# Side-chain changes in a minibinder for a DUF3219 protein

The target is a DUF3219 family protein from Bacillales, or possibly one domain of it.

Target sequence: MKVKYKLNEKLIELTEKKNGDDYEFSITLLSKEQKKGLEKVREYFDNNKVLTDIHFYIHANNRYQIIVRNDYYNEFLIQLFKEQFLLELKWV

Starting minibinder, 65 residues: SKRELFFFIDDNGHAILESNDEELVNDFLDEMGELLAKEDQMSEEEMRDASIALIMKYFRRFAAQ

Structure prediction before any mutation:
């Protein structure tokens, strides 16, 4: 099953890289106002009582590195979509 | 055959599910309709969260096939 998505380029820059069993996302927020949306994504996963394999690393200048295990890849994209960082999602 | 599942935001800000799996689409529309019938009893954030939870349910159903 393959996924395609469309970035909201007014809000973020995003690249992804697959590293074995993980995806590494590099996200740059184009303004500080977008931090709350990304915090909601983090909180969604933190509110699971089970330890999740999603790790947020906060860097300077609105840059985030997010390590996502394969099992949570699609759920992570859906949470980005919920916060309007992605405008479209398609699985085929 | 090619199975497709597509989410997007419409002009009214509603999350829309499309698929060539007609049974899945019809079931989603039934549940979304029930959720929308309760919209006036929910905050905007609660309604948005419930809508996304419903989308996640149907994504998982699609993926399990």
């Amino acid at each position: 099953m393959k996924v395609k998505y469309k970035l909201n380029e007014k809000l973020i820059e995003l690249t992804e890289k697959k590293n074995g069993d993980d995806y590494e996302f590099s996200i740059t927020l184009l303004s500080k106002e977008q931090k709350k949306g990304l915090e909601k994504v983090r909180e969604y996963f933190d509110n699971n009582k089970v330890l999740t394999d999603i790790h947020f690393y906060i860097h300077a200048n609105n840059r985030y590195q997010i390590i996502v295990r394969n099992d949570y890849y699609n759920e992570f994209l859906i949470q980005l979509f919920k916060e309007q960082f992605l405008l479209e999602l398609k699985w085929v | 055959s090619k199975r497709e599942l597509f989410f997007f935001i419409d002009d009214n800000g509603h999350a829309i599910l499309e698929s060539n799996d007609e049974e899945l689409v019809n079931d989603f529309l039934d549940e979304m309709g029930e959720l929308l019938a309760k919209e006036d009893q929910m905050s905007e954030e609660e309604m948005r969260d419930a809508s996304i939870a419903l989308i996640m349910k149907y994504f998982r159903r699609f993926a399990a096939q």

The site combines a target helix, including Ile78, Phe81 and Lys82, with a strand running from Leu87 to Val92. The binder's first strand pairs with that strand, and its second helix lies against the target helix. Every structure and binding verdict here comes from computation rather than measurement.

Each variant is compared with the working design, the best so far, and only improvements carry forward.

## F7Q

Q: Binder Phe7, on the first strand, contacts target Ile78, Phe81, Leu89 and Trp91. Does F7Q affect binding?

A: It seems to: predicted binding weakens sharply, and no reliable pose emerges. Polar glutamine probably suits this hydrophobic patch poorly.

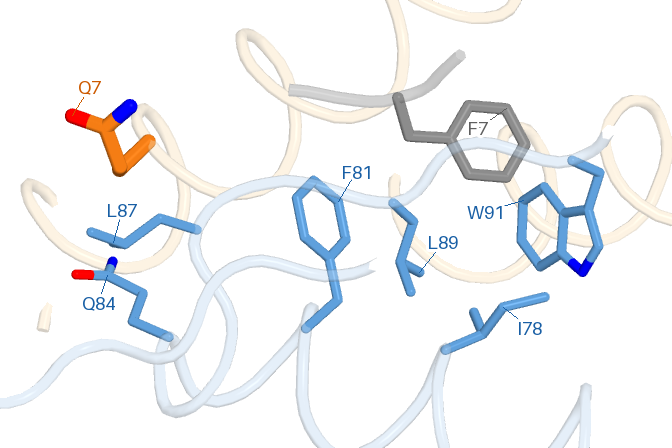
F7Q laid onto the earlier pose, with the old side chain gray, the new one orange and target residues, including Ile78, Phe81, Leu89 and Trp91, blue. The close-ups each come from a single predicted structure, whose polar contacts are dashed; only those that persist from model to model count as bonds in the text.

## A15H

Q: Binder Ala15, on the second strand, only grazes target Phe81. Is A15H an improvement or a regression?

A: A predicted improvement, and it is kept. Histidine rests against target Phe81 and Lys82 and hydrogen-bonds to the Phe81 backbone, while binder Ile9 gains contact with target Leu87. The longer side chain likely fills space that alanine leaves empty.

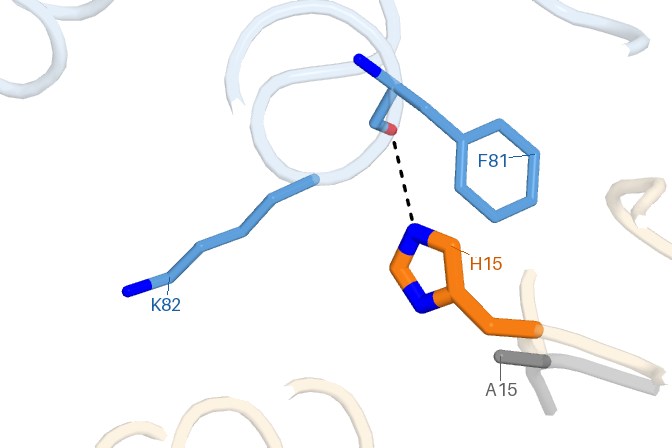
A15H beside target Phe81 and Lys82.

## L5Y

Q: Binder Leu5, on the first strand, lies against target Trp91 and shares a backbone hydrogen bond with it. Is L5Y affinity-enhancing, affinity-reducing or affinity-neutral?

A: Strongly affinity-reducing, by prediction. The binder has no dependable placement, perhaps because tyrosine is too bulky beside the tryptophan.

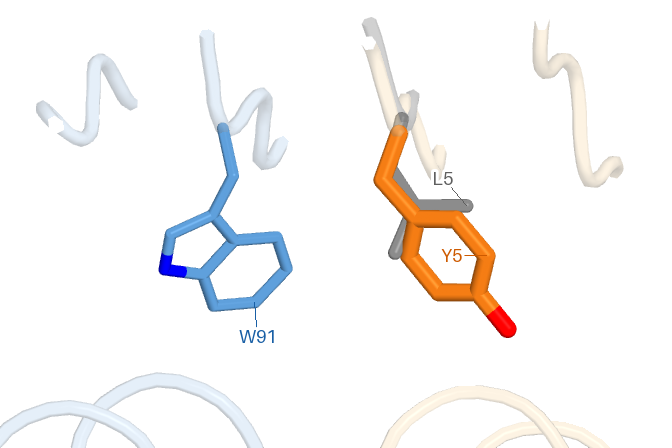
L5Y beside target Trp91.

## L5G

Q: True or false: L5G, which removes that leucine side chain from beside target Trp91, would favor binding.

A: False; it is predicted to disfavor binding heavily, again with an uncertain pose. Glycine offers no packing and may loosen the strand. Taken with tyrosine, this suggests a need for a medium-sized hydrophobic residue.

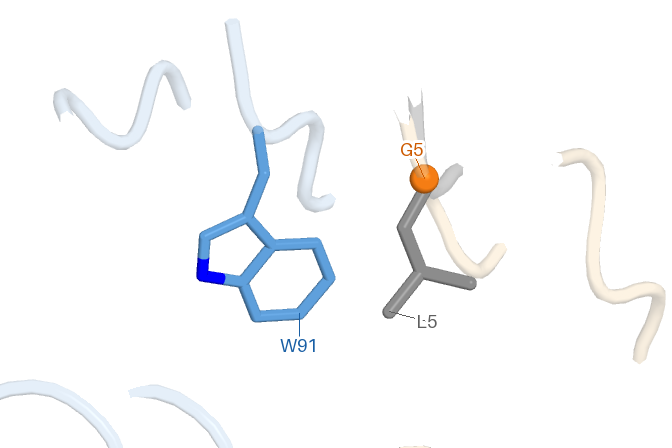
L5G beside target Trp91.

## H15E

Q: Binder His15 touches target Phe81 and Lys82 and hydrogen-bonds to the former's backbone. Would H15E lose grip on the target?

A: No, the modeled grip stays about the same, and His15 remains. Glutamate loses the hydrogen bond but still contacts Phe81, while binder Arg48 gains a bond to the target's Lys82 backbone. Reaching Phe81 may matter more than histidine's particular chemistry.

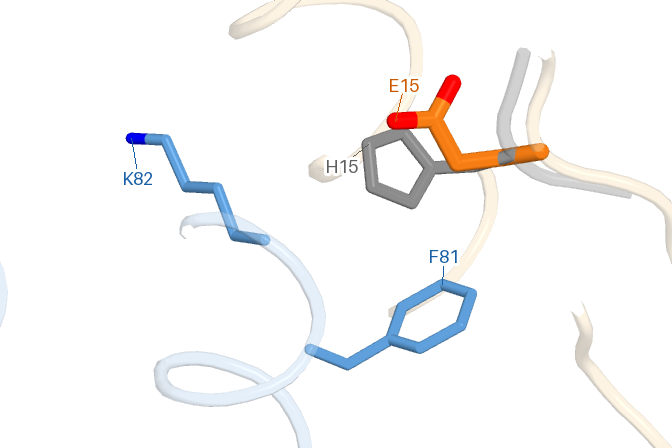
H15E beside target Phe81 and Lys82.

## E4W

Q: Binder Glu4, in the opening loop, touches target Val92 and forms a salt bridge with target Lys90. What does E4W do to the strength of the complex?

A: It greatly weakens the predicted complex, leaving no trustworthy pose. A large aromatic ring may not fit at the end of the paired strands.

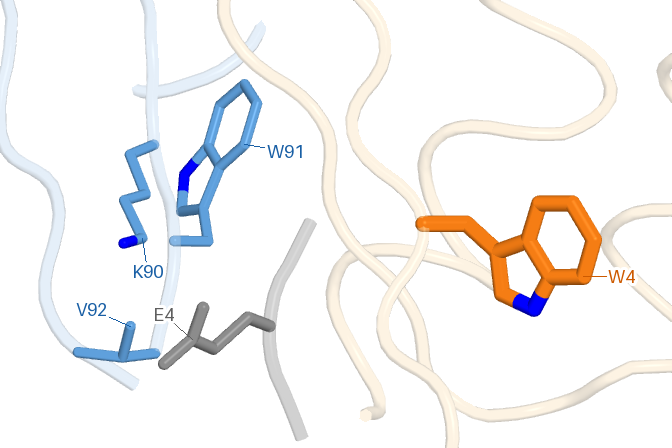
E4W laid onto the earlier pose, near target Lys90, Trp91 and Val92.

## F59E

Q: Binder Phe59, on the second helix, nestles among target Met1, Asn74, Ile78 and Trp91. Does F59E affect binding?

A: Apparently so: computed binding is far weaker. Glutamate hydrogen-bonds to Asn74 but loses Met1, and binder Met56 loses contact with target Glu75. Placing a charge against Ile78 and Trp91 probably costs more than the new bond repays.

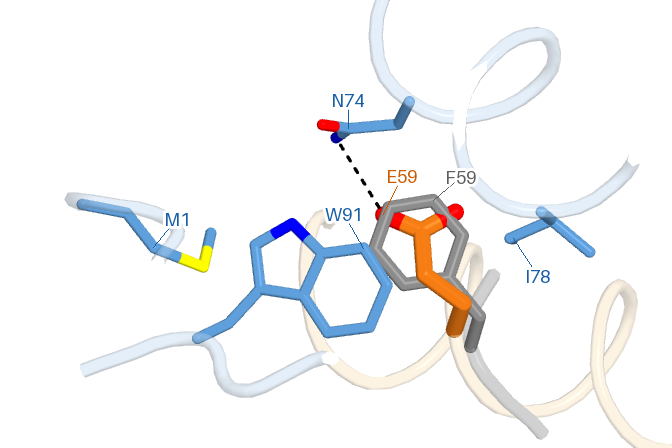
F59E among target Met1, Asn74, Ile78 and Trp91.

## I9N

Q: Binder Ile9, on the first strand, contacts target Phe81, Gln84 and Leu87, pairing with the Leu87 backbone. Is I9N an improvement or a regression?

A: Neither; it is predicted to perform on par. Asparagine keeps only Phe81, and some neighboring contacts go too. New packing, of binder Phe6 on target Leu89 and binder Ile55 on target Phe81, may compensate.

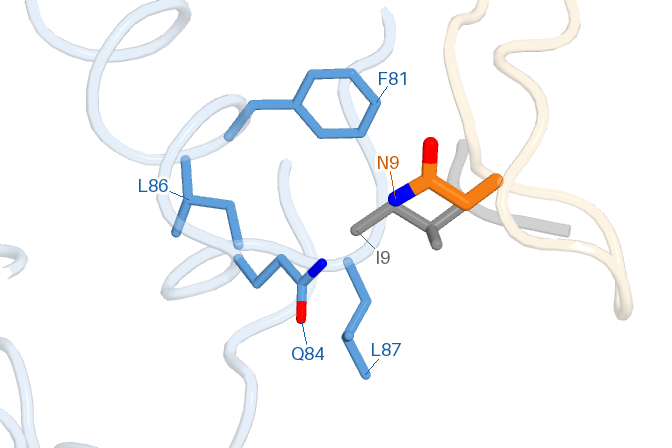
I9N near target Phe81, Gln84, Leu86 and Leu87.

## F59L

Q: F59L replaces the binder ring that meets target Met1, Asn74, Ile78 and Trp91. Does it enhance affinity, reduce it or leave it alone?

A: Predicted affinity is about unchanged. Leucine keeps all those partners but Met1. Glutamate reaches the same set and fares far worse, so hydrophobic character appears to be what counts.

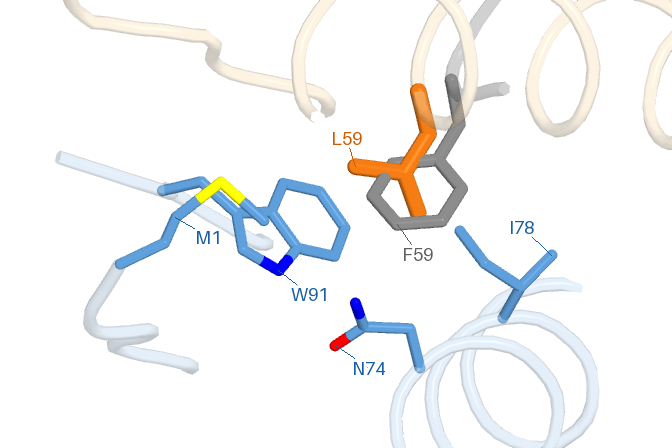
F59L among target Met1, Asn74, Ile78 and Trp91.

## A63Y

Q: Binder Ala63, late in the second helix, just brushes target Met1. True or false: A63Y would favor binding.

A: False; modeled binding is essentially unaffected. Tyrosine settles against Met1 while binder Phe59 loses it, so one contact may simply replace another.

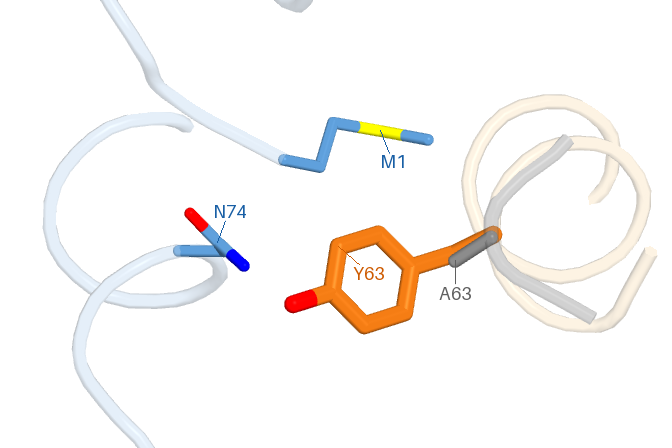
A63Y near target Met1 and Asn74.

## E4D

Q: E4D shortens the binder glutamate that pairs with target Lys90 and touches Val92. Would this variant lose grip?

A: No, its expected grip is about the same, although aspartate loses the salt bridge and only skims target Lys90, Trp91 and Val92. The bridge seems dispensable, which points to bulk or hydrophobicity as tryptophan's problem.

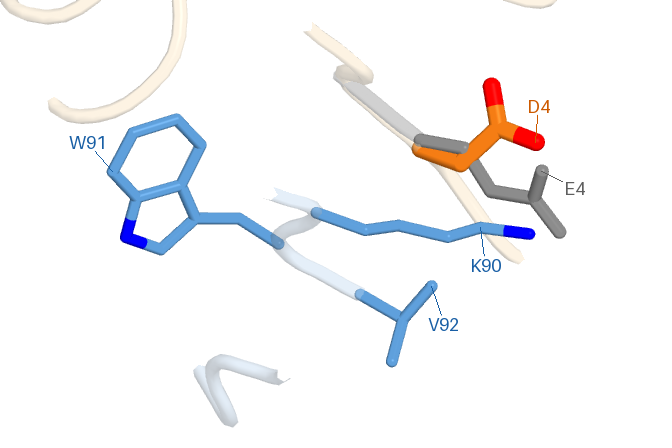
E4D near target Lys90, Trp91 and Val92.

## D49K

Q: Binder Asp49, on the second helix, forms a salt bridge with target Lys82. What does D49K do to the strength of the complex?

A: It strengthens the predicted complex and joins A15H in the working design. Lys49 has no steady partner, but binder Gly13 hydrogen-bonds to target Gln84, binder His15 also reaches Gln84, and binder Arg48 forms a salt bridge with target Glu83. The benefit is probably indirect, through rearranged neighbors.

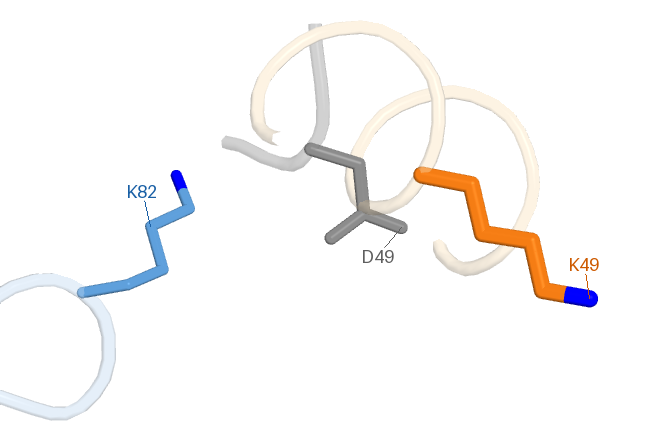
D49K near target Lys82.

## R48K

Q: Binder Arg48, on the second helix, pairs with target Glu83 and lies against the like-charged target Lys40. Does R48K affect binding?

A: It seems to: predicted binding drops steeply. Lysine keeps the bridge, stays near Lys40 and leans on target Lys82. Binder His15, Ser51 and Ile52 lose contacts with target Gln84, Lys82 and Tyr44, respectively. Arginine's reach and spread-out charge may support this network.

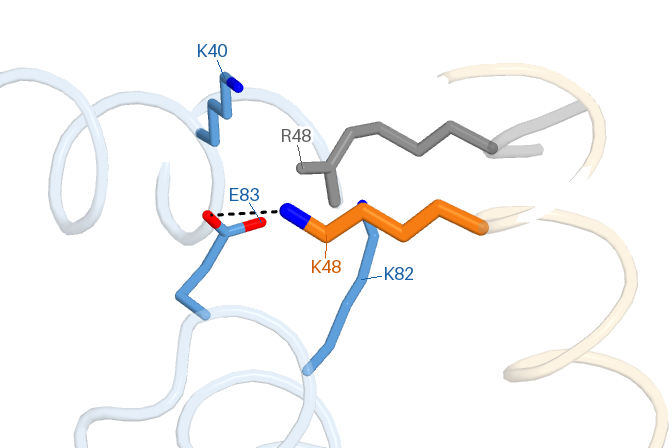
R48K among target Lys40, Lys82 and Glu83.

## F6R

Q: Binder Phe6, on the first strand, lies across target Glu88 and Lys90. Is F6R an improvement or a regression?

A: A predicted regression. Arginine keeps both contacts and adds a salt bridge to Glu88, but binder Phe7 loses target Ile78, and binder Gly13 and His15 lose target Gln84. The flat ring may seat the strand better.

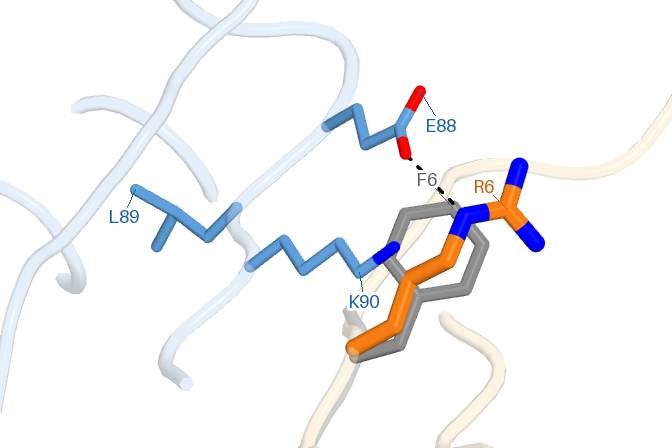
F6R beside target Glu88, Leu89 and Lys90.

## F7L

Q: Binder Phe7 occupies the patch formed by target Ile78, Phe81, Leu89 and Trp91. Is F7L affinity-enhancing, affinity-reducing or affinity-neutral?

A: Strongly affinity-enhancing, by prediction, and it is kept. Leucine gives up Ile78 but retains the others, including the backbone bond to Leu89. A few contacts elsewhere disappear, while binder Glu45 gains salt bridges to target Lys40 and Lys82, despite nearing Glu83. A smaller side chain that, unlike glutamine, stays hydrophobic may let the binder settle better.

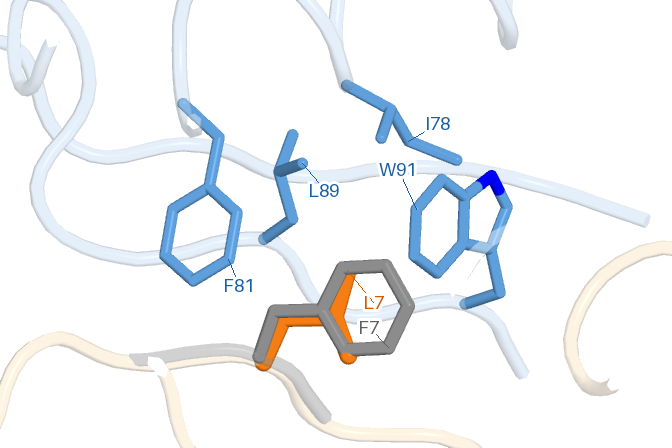
F7L among target Ile78, Phe81, Leu89 and Trp91.

## F62I

Q: Binder Phe62, on the second helix, rests on target Met1. True or false: F62I would favor binding.

A: False; predicted binding is far weaker, with no convincing pose. Branched isoleucine may disturb the helix's packing, but the Met1 contact alone does not explain so large an effect.

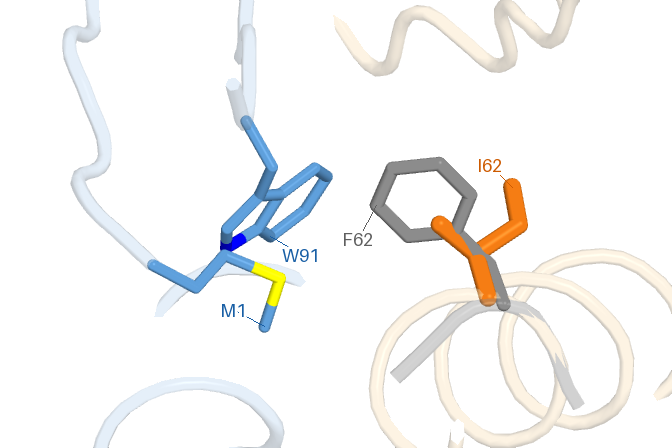
F62I laid onto the earlier pose, near target Met1 and Trp91.

## What this target wants

The best design is F7L+A15H+D49K, predicted to bind far better than the start.

Its sequence: SKRELFLFIDDNGHHILESNDEELVNDFLDEMGELLAKEDQMSEEEMRKASIALIMKYFRRFAAQ

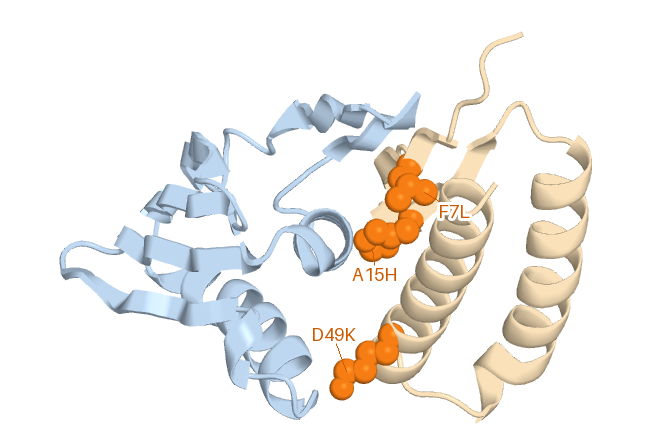
The final complex, with the target pale blue, the binder pale orange and side chains that differ from the start as orange spheres.

The predictions favor a binder strand paired with the target's, with leucines at binder positions 5 and 7 covering target Trp91, Leu89 and Phe81, and phenylalanine at 6. Binder position 15 benefits from reaching target Phe81, as histidine and glutamate both do. On the binder's second helix, they favor arginine at 48, lysine over aspartate at 49, a hydrophobic residue at 59 and phenylalanine at 62. Position 4 accepts either acidic residue, while 9 tolerates asparagine and 63 tyrosine.

They disfavor polar or charged side chains at binder positions 7 and 59, large rings at 4 and 5, glycine at 5, and even the mild-looking R48K and F62I. A salt bridge alone is a poor guide here, since gaining one can accompany weaker predicted binding and losing one can accompany stronger.